Researcher: The target is a type II toxin-antitoxin system RelE/ParE family toxin from a Polyangiaceae bacterium: MNVFISTRAGRAAARINARWSKHADFPSTFAQELLEAIDFLGSVDTPGTPFPTEKRPGLKRLLMPKSRCHIHFEIDERKQMIRVLHVWDGRRETTPKL

The starting nanobody, numbered sequentially, is: QVQLAESGGGLVQPGGSLRLSCSASGGFFLIYTMGWYRQAPGKQRELVASIGLGRRGKTNYADSVKGRFTISRDNVEKRVYLEMNNLKPEDTAVYYCNAGDFDGEYWGQGTQVTVSS

Modeller: Every structure and every effect on binding here comes from computation, not measurement.

Researcher: What does methionine in place of the nanobody's Gly54 do?

Modeller: Predicted binding is weaker than for the starting design, our reference. This CDR2 glycine only grazes the target's Leu35, Ile38 and Asp39, and with methionine the model cannot place the binder confidently. There may be little room for a side chain.

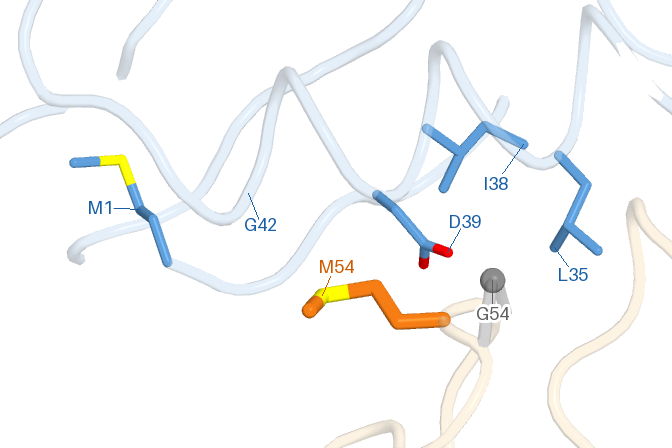
Methionine in place of Gly54 near Leu35, Ile38 and Asp39, with the old residue gray, the new one orange and target residues blue. The close-ups each come from a single predicted structure, whose polar contacts are dashed; some don't hold up in repeat predictions, and the text doesn't count them.

Researcher: And tyrosine in place of Phe28 in CDR1, with alanine in place of Phe102 in CDR3?

Modeller: The pair is predicted to be neutral, so the reference stays. Tyrosine keeps the target's Ala13, Ala14 and Asn17 but leaves Phe30 and Leu34. Position 102 moves from the target's Thr7, Gly10 and Arg11 to Phe4 and Ser6, and forms a backbone hydrogen bond with Ile5. Gains and losses could be cancelling.

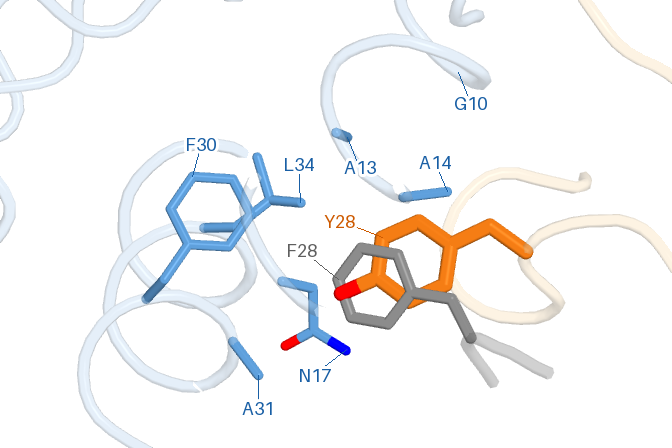
Tyrosine in place of Phe28, with the target's Ala13, Ala14, Asn17, Phe30 and Leu34.

Researcher: What about isoleucine in place of Phe28?

Modeller: That variant scores far below the reference and has no reliable docked arrangement. Phenylalanine spans the target's helices from Ala13 to Leu34, which a shorter, branched side chain probably cannot do.

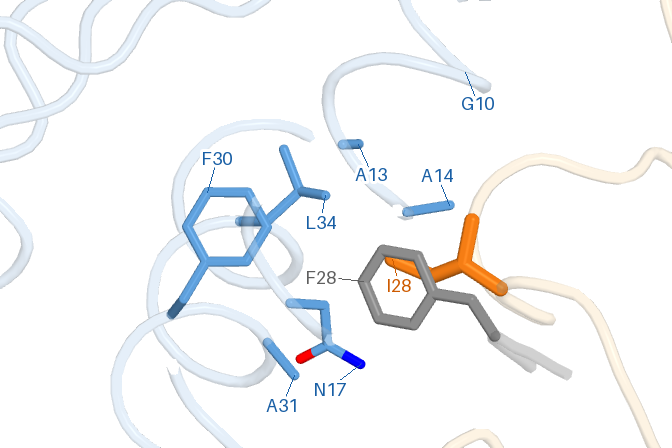
Isoleucine in place of Phe28, near the target's Ala13, Asn17 and Leu34.

Researcher: Valine in place of Ile31, also in CDR1?

Modeller: It is expected to be a stronger binder and becomes the reference. Isoleucine only brushes the target's Gly10, whereas valine nestles against both Gly10 and Ile5. The smaller group may let the loop sit closer, although the binder's Arg56 loses its backbone hydrogen bond to the target's Asp39.

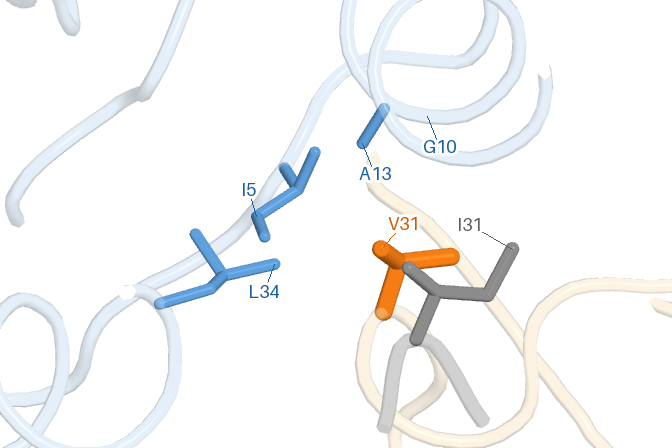
Valine in place of Ile31, beside the target's Ile5 and Gly10.

Researcher: With Val31 present, how does tyrosine in place of Phe28 fare?

Modeller: Predicted binding is stronger, and tyrosine is carried forward. The ring keeps most of phenylalanine's contacts, giving up the target's Ala31, and adds a hydrogen bond to Asn17. The binder's Arg56 also regains its bond to Asp39. An aromatic ring with a polar tip seems to suit this nonpolar patch edged by an amide.

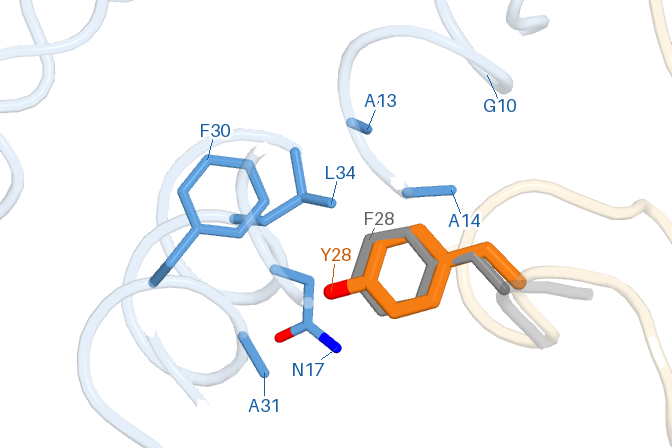
Tyrosine in place of Phe28, among the target's Ala13, Ala14, Asn17, Phe30 and Leu34.

Researcher: Serine in place of Leu53 in CDR2?

Modeller: The substitution is predicted to be deleterious. Leucine touches the target's Val3, Ile5 and Ile38, while serine reaches only Ile38, and the binder's Tyr28 loses its hydrogen bond to Asn17. A small polar group probably leaves this hydrophobic cluster underfilled.

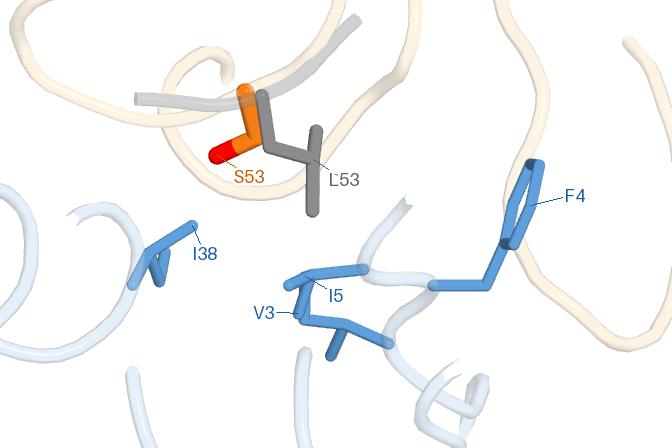
Serine in place of Leu53, with the target's Val3, Ile5 and Ile38.

Researcher: Next, lysine in place of Arg55 in CDR2, together with leucine in place of Asp101 in CDR3?

Modeller: This variant is more likely to bind, by the model, and is the new reference. Lysine keeps arginine's contact with the target's Leu35 and backbone bond to Asp39, adding a hydrogen bond to Gln32 and a salt bridge with Glu36. Leucine trades aspartate's hydrogen bond to Thr7 for packing along the target's Ile5, Ser6 and Thr7. The binder's Thr33 now meets Phe4, and its Phe102 gains Ile5 and Ser6 while leaving Met81. Either substitution, or both, could be responsible.

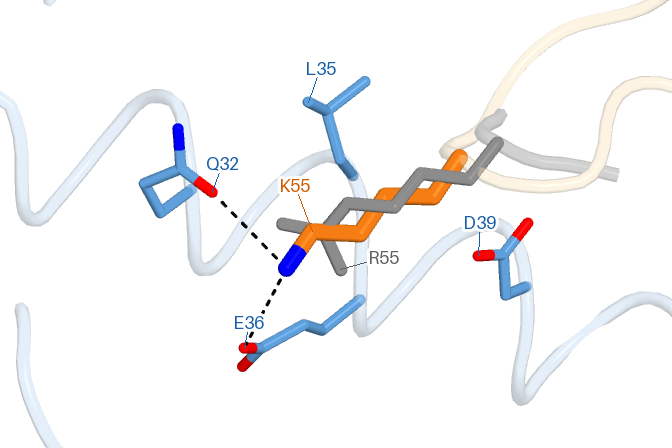
Lysine in place of Arg55, with the target's Gln32, Leu35, Glu36 and Asp39.

Researcher: Methionine in place of Val31, plus arginine in place of Lys58 in CDR2?

Modeller: Predicted binding is much weaker. Methionine keeps the target's Ile5 and Gly10 and extends to Ala13 and Leu34, while position 58 stays marginal near the target's N-terminus. However, the binder's Tyr28 loses its bond to Asn17, and its Leu101 leaves Ser6. Methionine may displace its neighbours, but its effect cannot be separated from arginine's.

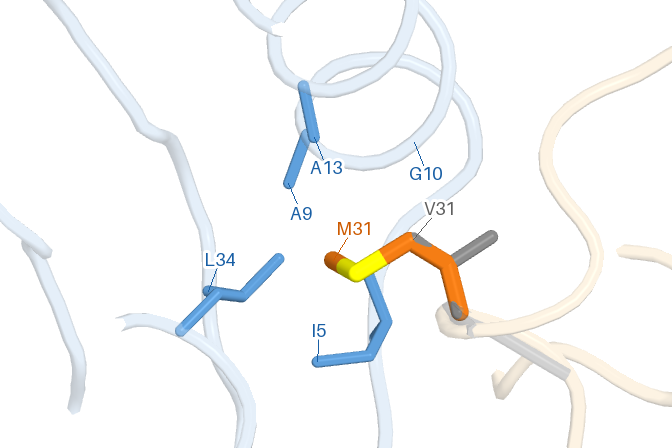
Methionine in place of Val31, near the target's Ile5, Gly10, Ala13 and Leu34.

Researcher: Lysine in place of Leu101?

Modeller: It scores far below the reference. Lysine abandons the target's Ile5, Ser6 and Thr7 and touches Phe4 instead. The binder also loses the backbone bond from Phe102 to Ile5, the bond from Tyr28 to Asn17, and Thr33's contact with Phe4. A long, charged side chain here appears to unsettle the wider interface.

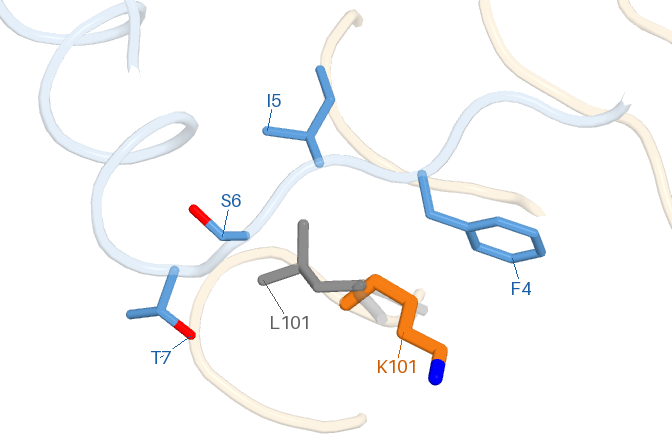
Lysine in place of Leu101, alongside target residues Phe4 to Thr7.

Researcher: Histidine in place of Lys55?

Modeller: Predicted binding is about the same, and lysine stays. Histidine gives up the bond to the target's Gln32 and the salt bridge with Glu36, but lies against Leu35, Glu36 and Asp39, keeping the backbone bond to Asp39 and adding another hydrogen bond there. The binder's Arg56 loses its own bond to Asp39. Different polar contacts seem interchangeable on this acidic stretch.

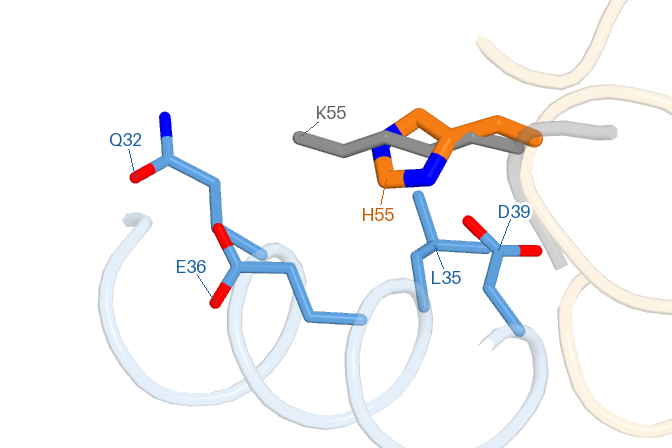
Histidine in place of Lys55, with the target's Gln32, Leu35, Glu36 and Asp39.

Researcher: What does methionine in place of Gly54 do in the current reference?

Modeller: It is expected to be a much weaker binder. Methionine does rest against the target's Asp39, but the binder's Tyr28 loses its bond to Asn17, Thr33 leaves Phe4, and Leu53 leaves Val3. As before, the loop may need glycine's small size or backbone flexibility.

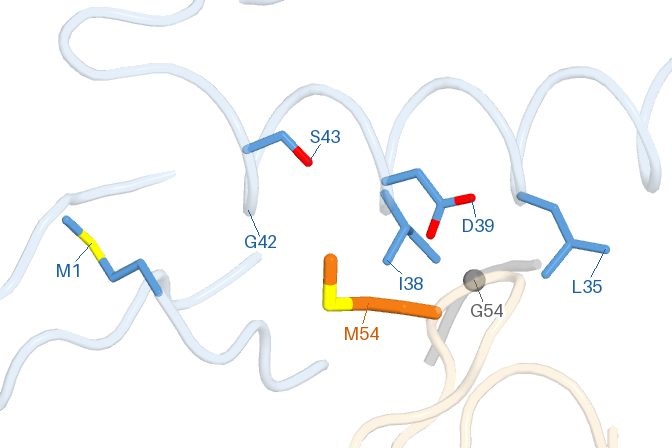
Methionine in place of Gly54, near the target's Leu35, Ile38 and Asp39.

Researcher: Glycine in place of Tyr28?

Modeller: By the model, that variant is far less likely to bind. Tyrosine's packing against the target's Ala13, Ala14 and Asn17 disappears along with its hydrogen bond, leaving only a faint touch on Ala14. Like the isoleucine variant, this suggests that the ring matters.

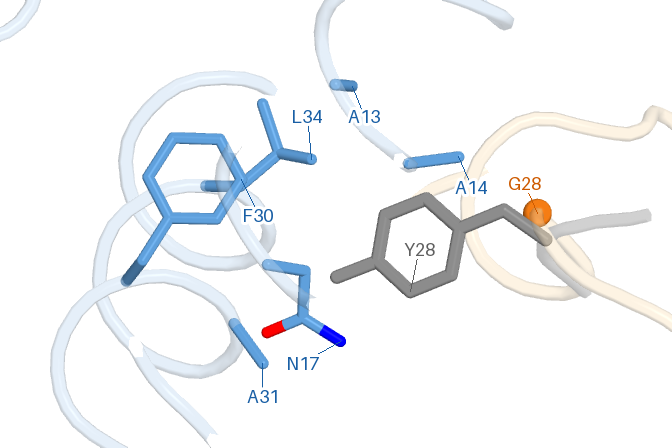
Glycine in place of Tyr28, facing the target's Ala13, Ala14 and Asn17.

Researcher: Isoleucine in place of Leu53?

Modeller: The substitution is predicted to be neutral, so leucine is kept. Isoleucine meets the same target residues, Val3, Ile5 and Ile38, and the binder's Lys55 gains some packing against Glu36. Size and hydrophobicity apparently count for more here than branching.

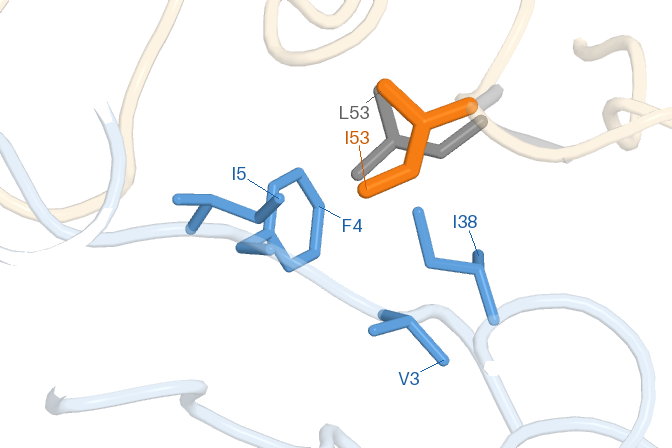
Isoleucine in place of Leu53, beside the target's Val3, Ile5 and Ile38.

Researcher: Glutamate in place of Leu101?

Modeller: This one scores below the reference. Glutamate keeps the target's Ser6 and Thr7 and hydrogen-bonds to Thr7, as aspartate did, but loses Ile5. The binder's Asp103 also stops packing against Thr7. The polar bond probably does not repay the lost hydrophobic contact.

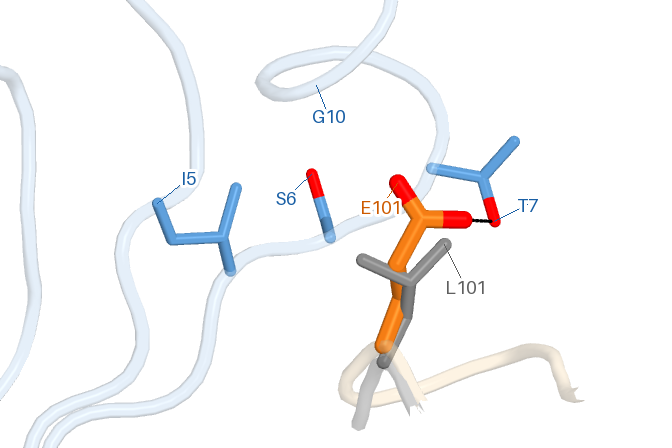
Glutamate in place of Leu101, with the target's Ile5, Ser6 and Thr7.

Researcher: Tyrosine in place of Leu53?

Modeller: Predicted binding is far weaker, and the model settles on no dependable complex. That leaves no contacts to interpret, but the space by the target's Val3, Ile5 and Ile38 may be too tight for the ring.

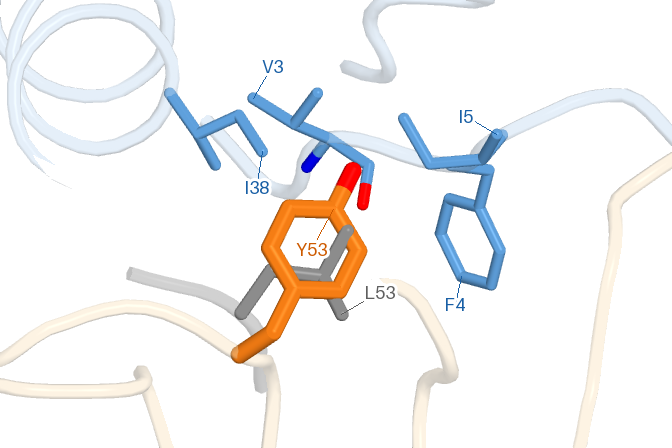
Tyrosine in place of Leu53, near the target's Val3, Ile5 and Ile38.

Researcher: Tryptophan in place of Tyr28, with glycine in place of Arg56 in CDR2?

Modeller: The pair is predicted to be deleterious. Tryptophan extends tyrosine's packing to the target's Phe30, Ala31 and Leu34 but lacks the hydrogen bond to Asn17. Glycine preserves the backbone bond to Asp39, while the binder's Leu53 loses Val3. Neither substitution can be singled out as the cause.

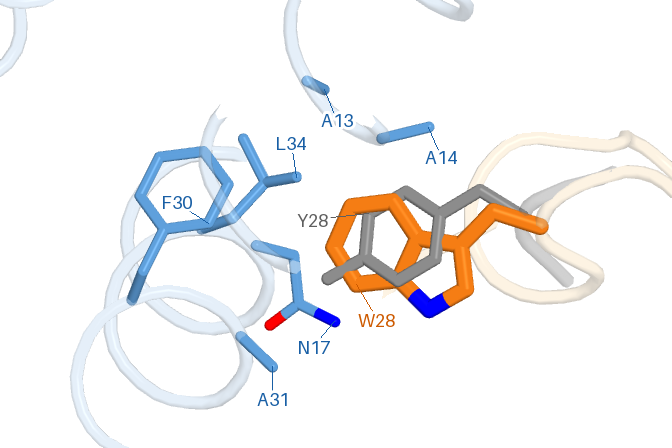
Tryptophan in place of Tyr28, among the target's Ala13, Ala14, Asn17, Phe30, Ala31 and Leu34.

Researcher: Which design is best overall?

Modeller: The one carrying Tyr28, Val31, Lys55 and Leu101, which scores far above the start and has a confidently predicted interface: QVQLAESGGGLVQPGGSLRLSCSASGGYFLVYTMGWYRQAPGKQRELVASIGLGKRGKTNYADSVKGRFTISRDNVEKRVYLEMNNLKPEDTAVYYCNAGLFDGEYWGQGTQVTVSS

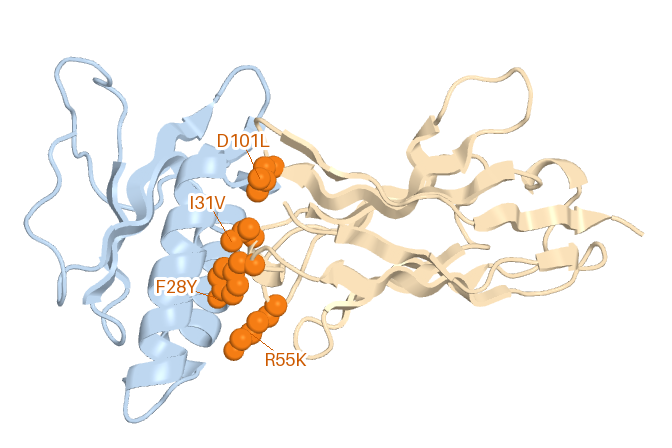
The final complex, with the target pale blue, the binder pale orange and side chains that differ from the start as orange spheres.

Researcher: So what does this target want from a binder?

Modeller: The predictions favor hydrophobic cover around the target's Ile5, supplied by a compact valine at binder position 31, leucine or isoleucine at 53, and leucine at 101. They favor an aromatic ring at 28, preferably tyrosine bonding to the target's Asn17, and lysine or histidine at 55, facing Glu36 and Asp39.

In the final model, the binder's Phe102 also lies against the target's Phe4, Arg83 and Leu85 and pairs its backbone with Ile5. Binder Asp103 hydrogen-bonds to Thr7, Leu30 covers Ala31 and Leu35, and Thr33 meets Phe4, though none of these binder positions is varied alone.

The predictions argue against removing the ring at 28, putting a very small or bulky residue at 53, replacing Gly54 with a long side chain, or placing a charge at 101, especially lysine's. They also caution against chasing extra contacts at one position while its neighbours lose theirs.